Student: The target is ribosome-binding factor A from Spiroplasma: MANQKIARTEKWMKIEITNILKIKAKNPKFSDITITDVKLTNDLSYATITWYLYNQDQSKIKEISQELENVKGFCRRELAQISSAYKVPQLRFKYDQTIEEADRIESILNKLKEEK

The starting antibody Fv is: VH: EVQLVESGAEVKKPGASVKVSCKASGYTFTGYHMHWVRQAPGQRLEWMGWINSKNGTTKYSQKFQDRVTITRDTSASTAYMELSSLRSEDTAIYYCARMRDDFFSIDDDDDDDDEAYWGQGTLVTVSS VL: QSALTQPASVSGSPGQSITISCTGTSSDTGVGPLISWFQQHPGKAPKLMLYDVSSRASGVSSRFSGSKSGNTASLTISGLQAEDEADYYCSSIGAYLTIVFGGGTKLTVL

Folding the sequences together gives this model.
């Protein structure tokens, strides 16, 4: 089924992009990020790679966002080396707003628990 | 019908090299990786490496990377595994295998992706 | 690193259900979502039974099922039959398409 193939590829890309960024790229700024999700278009033209940086301020997030944009080409070349397909998807990195919002809500809830 | 047919059994002396062939048929050879896996008598399966049949890129297991060379001939739809500096503990059955690792294919009518295909295995015996 | 630990042997009687475990050694990665199970009868090449944790390969009986919880994947065979007697291997596909096999489990049907 096409949906199973897409989901399977998303799961593998999560593993592979994590390895490329943390091991192959040799950039210590990536050591603390977490790849939280990968979503592919049905024709495999684009992959949106969602990432999160726990415990960090906005300036660090902005810095890492730029570093990720700079390594898109490297990531695609690594994927192309292992792929049998004619081409690999274009990559888009996106900071995980959903996890950031959940962390903010949890912090508010924990603060309320500590009122006593 | 997908088939992987390996070359015949080999008897080698310590220090020699062996080259096992794996001829593929029933599918587009360059569309899939070829893996090599060995199994010593009574032992577990050991992954040795793969080759991207399209572009010739290889990845080897750390255990074998100093002694294994995997190649292919696309015109013959054949992959090869060569293991050098043979020792008695290299006595094993050597398999080629096409695994479920074609992640960027968009062919949605191919039930082939629900399978793994193995060669019949090539016994390599290393003795003096 | 990517060792997968399986019990050396399990046994069961015809008609029973048995479960074979496959545990990753790294708590950071666990066994991952791309776990496969292979059956191997003596003198034969391995046969794919399950892939991606729980998906059955073509032609595989529904008596074979798979699951994953935390760092452990499981193969369950219900309605055990004599022909199920074989070695069973879990495997994972990791970064750069590296493959790791578990140590194998010998299933004996008594």
């Amino acid at each position: 089924m096409a949906n199973q193939k897409i989901a399977r590829t998303e799961k593998w890309m999560k593993i592979e992009i994590t390895n490329i960024l943390k091991i192959k790229a040799k950039n210590p700024k990536f050591s603390d990020i977490t790849i939280t999700d990968v979503k592919l278009t049905n024709d495999l033209s684009y992959a949106t790679i969602t990432w999160y940086l726990y415990n960090q301020d906005q300036s660090k997030i902005k810095e890492i966002s730029q570093e990720l944009e700079n390594v898109k080409g490297f990531c695609r070349r690594e994927l192309a080396q292992i792929s049998s397909a004619y081409k690999v998807p274009q990559l888009r990195f996106k900071y995980d707003q959903t996890i950031e919002e959940a962390d903010r809500i949890e912090s508010i809830l924990n603060k309320l628990k500590e009122e006593k | 019908e997908v088939q992987l047919v390996e070359s015949g059994a080999e008897v080698k002396k310590p220090g020699a090299s062996v080259k096992v062939s794996c001829k593929a048929s029933g599918y587009t050879f360059t569309g899939y990786h070829m893996h090599w896996v060995r199994q010593a008598p009574g032992q577990r399966l050991e992954w040795m490496g793969w080759i991207n049949s399209k572009n010739g890129t290889t990845k080897y297991s750390q255990k074998f990377q100093d002694r294994v060379t995997i190649t292919r001939d696309t015109s013959a739809s054949t992959a090869y595994m060569e293991l050098s500096s043979l020792r008695s503990e290299d006595t094993a059955i050597y398999y080629c295998a096409r695994m479920r690792d074609d992640f960027f294919s968009i062919d949605d009518d191919d039930d082939d992706d629900d399978e793994a295909y193995w060669g019949q295995g090539t016994l390599v015996t290393v003795s003096s | 690193q990517s060792a997968l630990t399986q019990p050396a042997s399990v046994s069961g009687s015809p008609g029973q259900s048995i479960t074979i475990s496959c545990t990753g050694t790294s708590s950071d990665t666990g066994v991952g979502p791309l776990i496969s199970w292979f059956q191997q009868h003596p003198g034969k090449a391995p046969k794919l039974m399950l892939y991606d944790v729980s998906s059955r390969a073509s032609g595989v009986s529904s008596r074979f099922s798979g699951s994953k919880s935390g760092n452990t994947a499981s193969l369950t065979i219900s309605g055990l039959q004599a022909e199920d007697e074989a070695d069973y291997y879990c495997s994972s596909i990791g970064a750069y398409l590296t493959i790791v096999f578990g140590g194998g489990t010998k299933l004996t049907v008594l």

Tutor: All structures and binding effects here are computed, not measured.

Student: Is L:A95->Y bad news for predicted binding?

Tutor: Yes, it is. Antibody residues carry H: or L: and are numbered sequentially along each chain; target residues have no prefix. In CDR-L3, alanine and tyrosine both rest against N19, and L:Y96 even gains a hydrogen bond to E78, so the contacts don't explain the loss. The starting design remains our template.

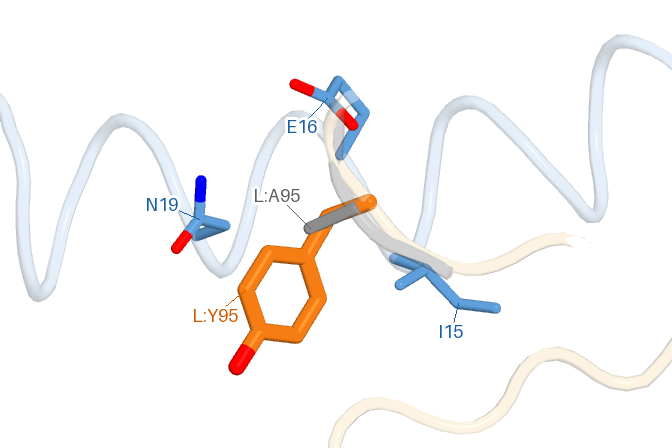
L:A95->Y near I15, E16 and N19, with the old side chain gray, the new one orange and target residues blue. Only one of the repeated predictions is pictured each time, with dashes for its possible hydrogen bonds; the text follows the consensus of the predictions, so the two can differ.

Student: Does predicted binding rise after H:H33->N?

Tutor: Yes, it rises. Like histidine, asparagine at this CDR-H1 position hydrogen-bonds to S84 and the backbone of I82. The smaller amide may fit more comfortably, though the contacts show no difference. This becomes the template.

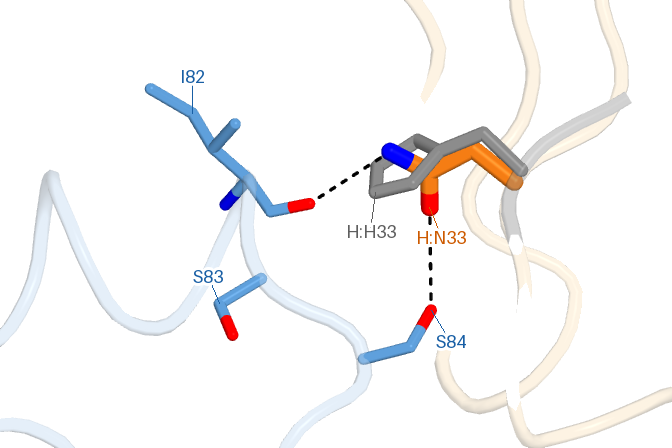
H:H33->N beside I82, S83 and S84.

Student: Verdict on L:L34->K?

Tutor: Strongly detrimental in the prediction. This CDR-L1 leucine lies against W12, whereas the lysine design cannot be placed reliably. A positive charge probably suits neither that hydrophobic contact nor the nearby R8 and K11. We keep leucine.

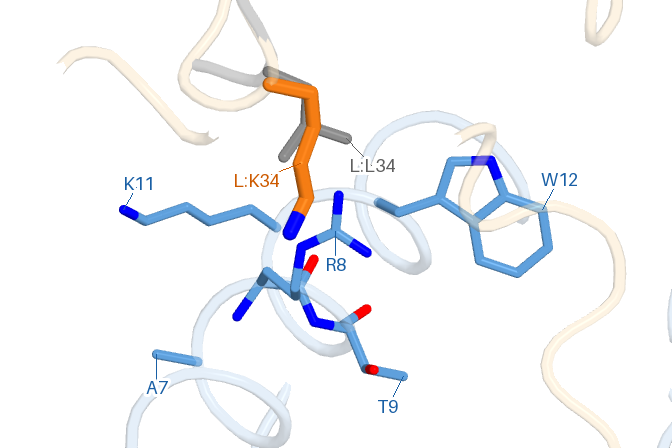
L:L34->K, laid onto the template's pose, with R8, K11 and W12.

Student: What happens to modelled affinity with H:F104->L + L:G94->V?

Tutor: It rises. In CDR-H3, phenylalanine touches T9, W12, M13, L79, S83, V88 and P89; leucine keeps W12, S83 and P89. In CDR-L3, valine gives up glycine's backbone hydrogen bond to W12 and only grazes I15 and E16. New hydrogen bonds, from H:N52 to S84 and the L:L97 backbone to E16, may compensate. Neither substitution can be credited alone, and both carry forward.

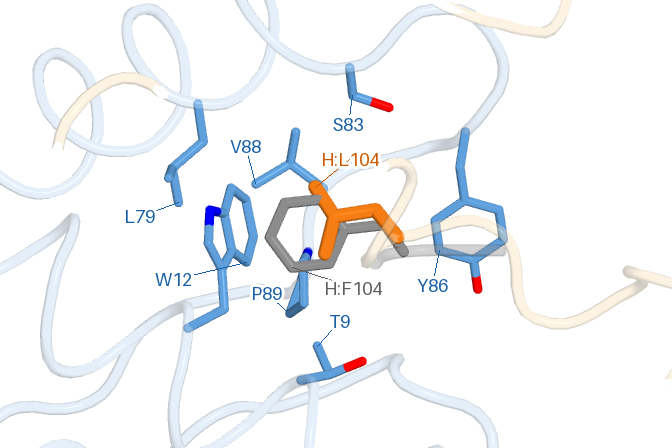
H:F104->L among T9, W12, L79, S83, V88 and P89.

Student: Is H:R100->N + H:S105->R bad news for predicted binding?

Tutor: No, it's good news. H:R100 puts a positive charge beside R8. Asparagine removes that likely repulsion, keeps the backbone hydrogen bond and adds another to R8. Where serine only brushes K5 and A85, H:R105 bonds to K5 through its backbone. H:D113 also gains a salt bridge with R8. The pair joins the template, their separate shares unknown.

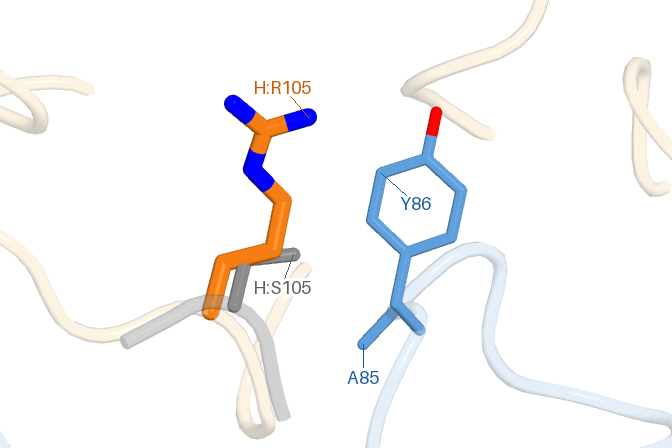
H:S105->R near A85 and Y86.

Student: Does predicted binding rise after H:N52->Y + H:T57->L?

Tutor: No, it falls sharply. In CDR-H2, H:N52 hydrogen-bonds to S84 and the backbones of Q81 and S83, and H:T57 to Q81. Their replacements merely lean on this stretch, and H:N33 loses its bond to I82. Bulk seems a poor substitute for polar partners here, so the template stays.

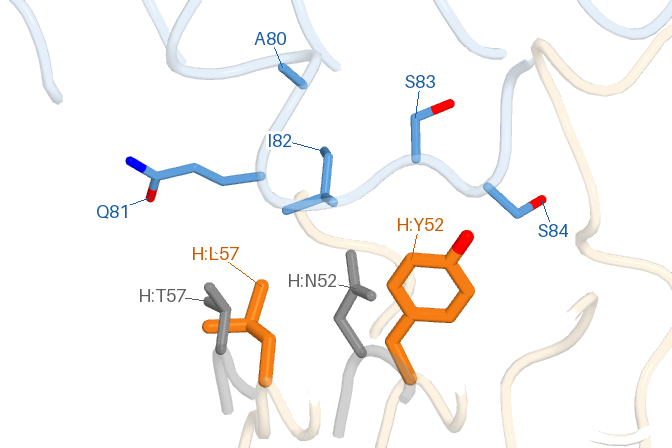
H:N52->Y + H:T57->L along the target from A80 to S84.

Student: Verdict on H:N100->D + L:Y96->N?

Tutor: Predicted to be very detrimental, with no dependable bound arrangement. In the template, H:N100 bonds to R8, while L:Y96 contacts K24 and I82 and bonds through its backbone to E16. Aspartate might seem suited to R8, but it enters an already acidic loop, and the tyrosine ring disappears too. Either could be responsible; we take neither.

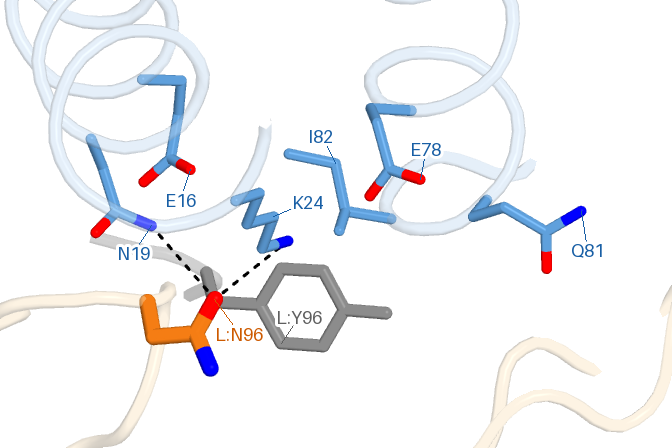
L:Y96->N with E16, N19, K24 and I82.

Student: What happens to modelled affinity with H:F103->Y + H:D113->S?

Tutor: It falls. Tyrosine retains phenylalanine's contacts with R8, T9 and W12 and its backbone bond to T9. Serine gives up the salt bridges with K5 and R8, and H:N100 loses a bond to R8. This design alone can't separate the added hydroxyl from the lost charge. The template is unchanged.

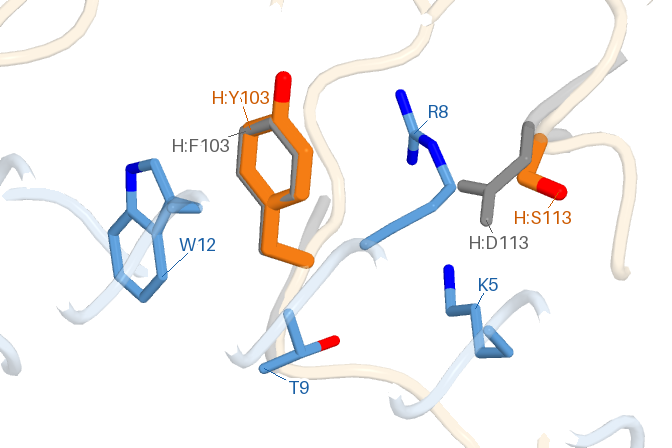
H:F103->Y + H:D113->S beside K5, R8, T9 and W12.

Student: Is H:F103->Q + L:D52->W bad news for predicted binding?

Tutor: Yes, very bad, and no trustworthy complex emerges. The design removes both the ring lying against R8, T9 and W12 and the CDR-L2 salt bridge to R8. Losing either could unsettle the hold on this helix. Both are dropped.

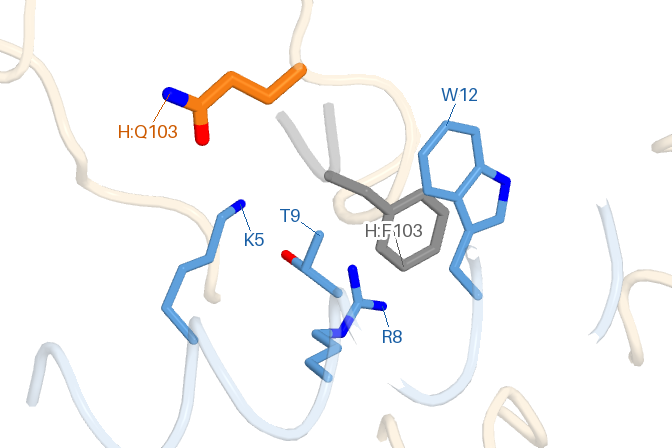
H:F103->Q, laid onto the template's pose, with K5, R8, T9 and W12.

Student: Does predicted binding rise after H:N100->G + H:F103->I?

Tutor: No, it falls steeply. Glycine keeps only the backbone bond to R8. Isoleucine retains W12 and the backbone bond to T9, but no longer lies against R8 and T9. H:D102 also loses its bonds to K5. New contacts, including a salt bridge from H:D114 to R8, apparently cannot compensate. The template stands.

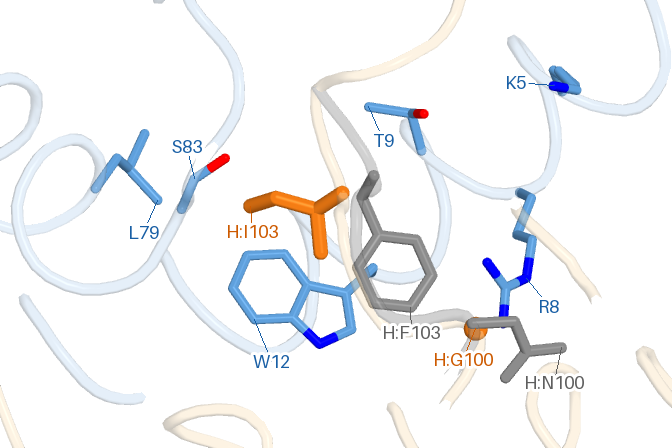
H:N100->G + H:F103->I near K5, R8, T9 and W12.

Student: Verdict on H:L104->V?

Tutor: Highly detrimental, by prediction. Leucine sits against W12 and P89. Valine keeps W12 and picks up T9 and A85, but loses P89, while H:N100 loses a bond to R8. The shorter, beta-branched side chain may reach too little and shift the loop. Leucine stays.

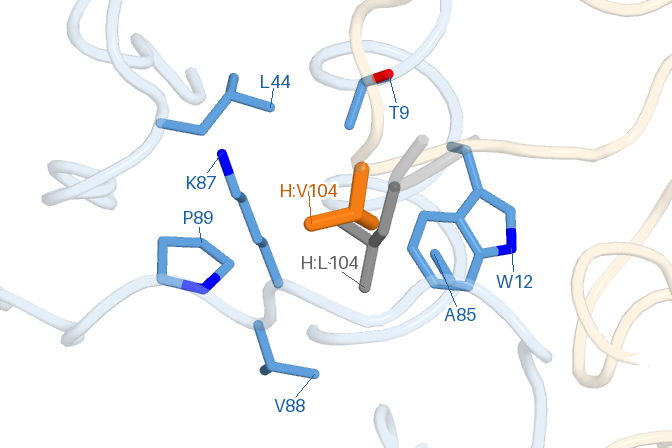
H:L104->V among T9, W12, A85 and P89.

Student: What happens to modelled affinity with H:D113->S alone?

Tutor: It holds about steady. Serine still touches R8, but both salt bridges vanish, while H:K54 gains a hydrogen bond to the A85 backbone and L:Y51 to Q4. Those bridges look dispensable, which suggests that H:F103->Y, alone or in combination, caused the earlier paired loss. The template keeps aspartate.

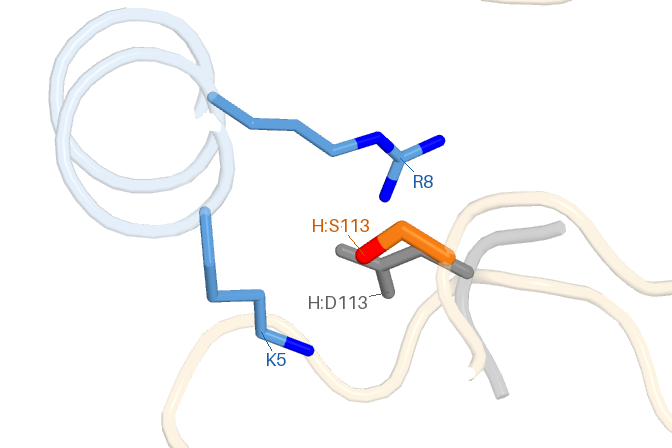
H:D113->S beside K5 and R8.

Student: Is H:Y32->Q + H:L104->F bad news for predicted binding?

Tutor: Yes. In CDR-H1, tyrosine and glutamine alike only skim S84. Phenylalanine regains its broad contacts, including M13, L79 and V88, yet H:D102 loses its bonds to K5 and H:D113 fits less closely against R8. The ring may displace the loop, though glutamine could contribute. We keep the template.

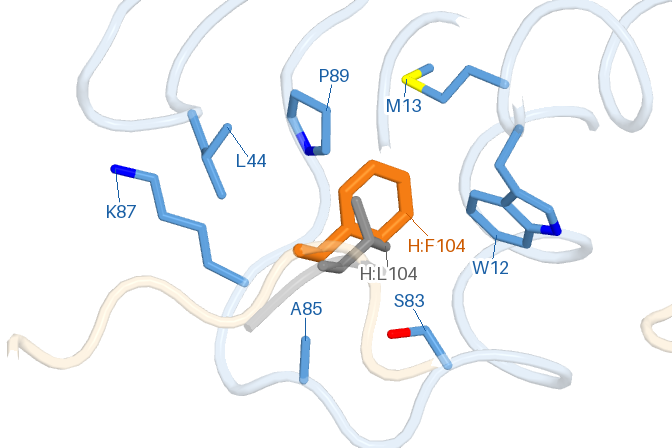
H:L104->F among W12, M13, S83 and P89.

Student: Does predicted binding rise after H:F103->H + L:Y96->H?

Tutor: No, it drops a long way. H:H103 keeps only W12, and H:D102 again releases K5. L:H96 retains the backbone bond to E16 and adds hydrogen bonds to N19 and K24, but leaves I82. Smaller, more polar rings probably cover these surfaces less well. Neither is adopted.

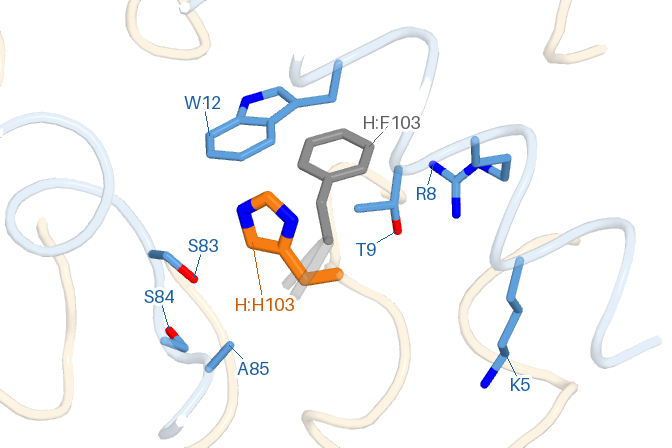
H:F103->H with K5, R8, T9 and W12.

Student: Which design is best overall, and what does this target want?

Tutor: The best carries H:H33->N + H:R100->N + H:F104->L + H:S105->R + L:G94->V. It has a confidently modelled interface and is predicted to bind far better than the start.

Its sequence is: VH: EVQLVESGAEVKKPGASVKVSCKASGYTFTGYNMHWVRQAPGQRLEWMGWINSKNGTTKYSQKFQDRVTITRDTSASTAYMELSSLRSEDTAIYYCARMNDDFLRIDDDDDDDDEAYWGQGTLVTVSS VL: QSALTQPASVSGSPGQSITISCTGTSSDTGVGPLISWFQQHPGKAPKLMLYDVSSRASGVSSRFSGSKSGNTASLTISGLQAEDEADYYCSSIVAYLTIVFGGGTKLTVL

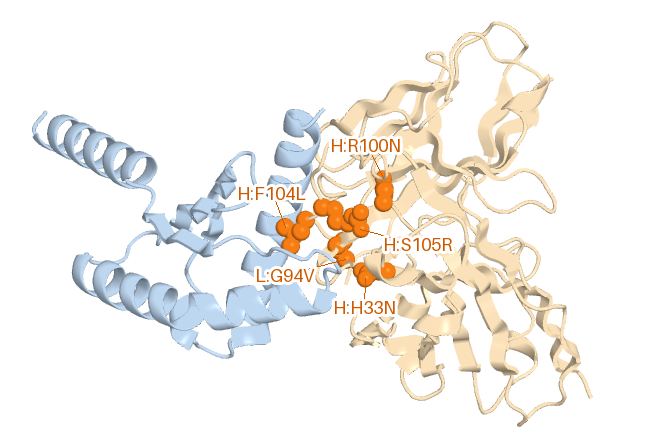
The final complex, target pale blue and binder pale orange, with side chains that differ from the start as orange spheres.

Tutor: The predictions favor hydrophobic cover around W12, with leucine at L:34 and H:104 and phenylalanine at H:103, plus tyrosine at L:96 spanning K24 and I82. Along Q81 to S84, they favor small hydrogen-bonding side chains: H:N33, H:N52 and H:T57. Around R8 and K5, the favored design offers neutral H:N100 and acidic L:D52 and H:D102, while the charge at H:113 appears optional. Preferences at H:52, H:57, H:100, H:103, L:52 and L:96 rest on paired substitutions, and H:102 is never varied.

The predictions argue against lysine at L:34, valine at H:104, tyrosine at L:95, and trading the CDR-H2 hydrogen bonds for bulk. Extra contacts alone do not ensure better predicted binding.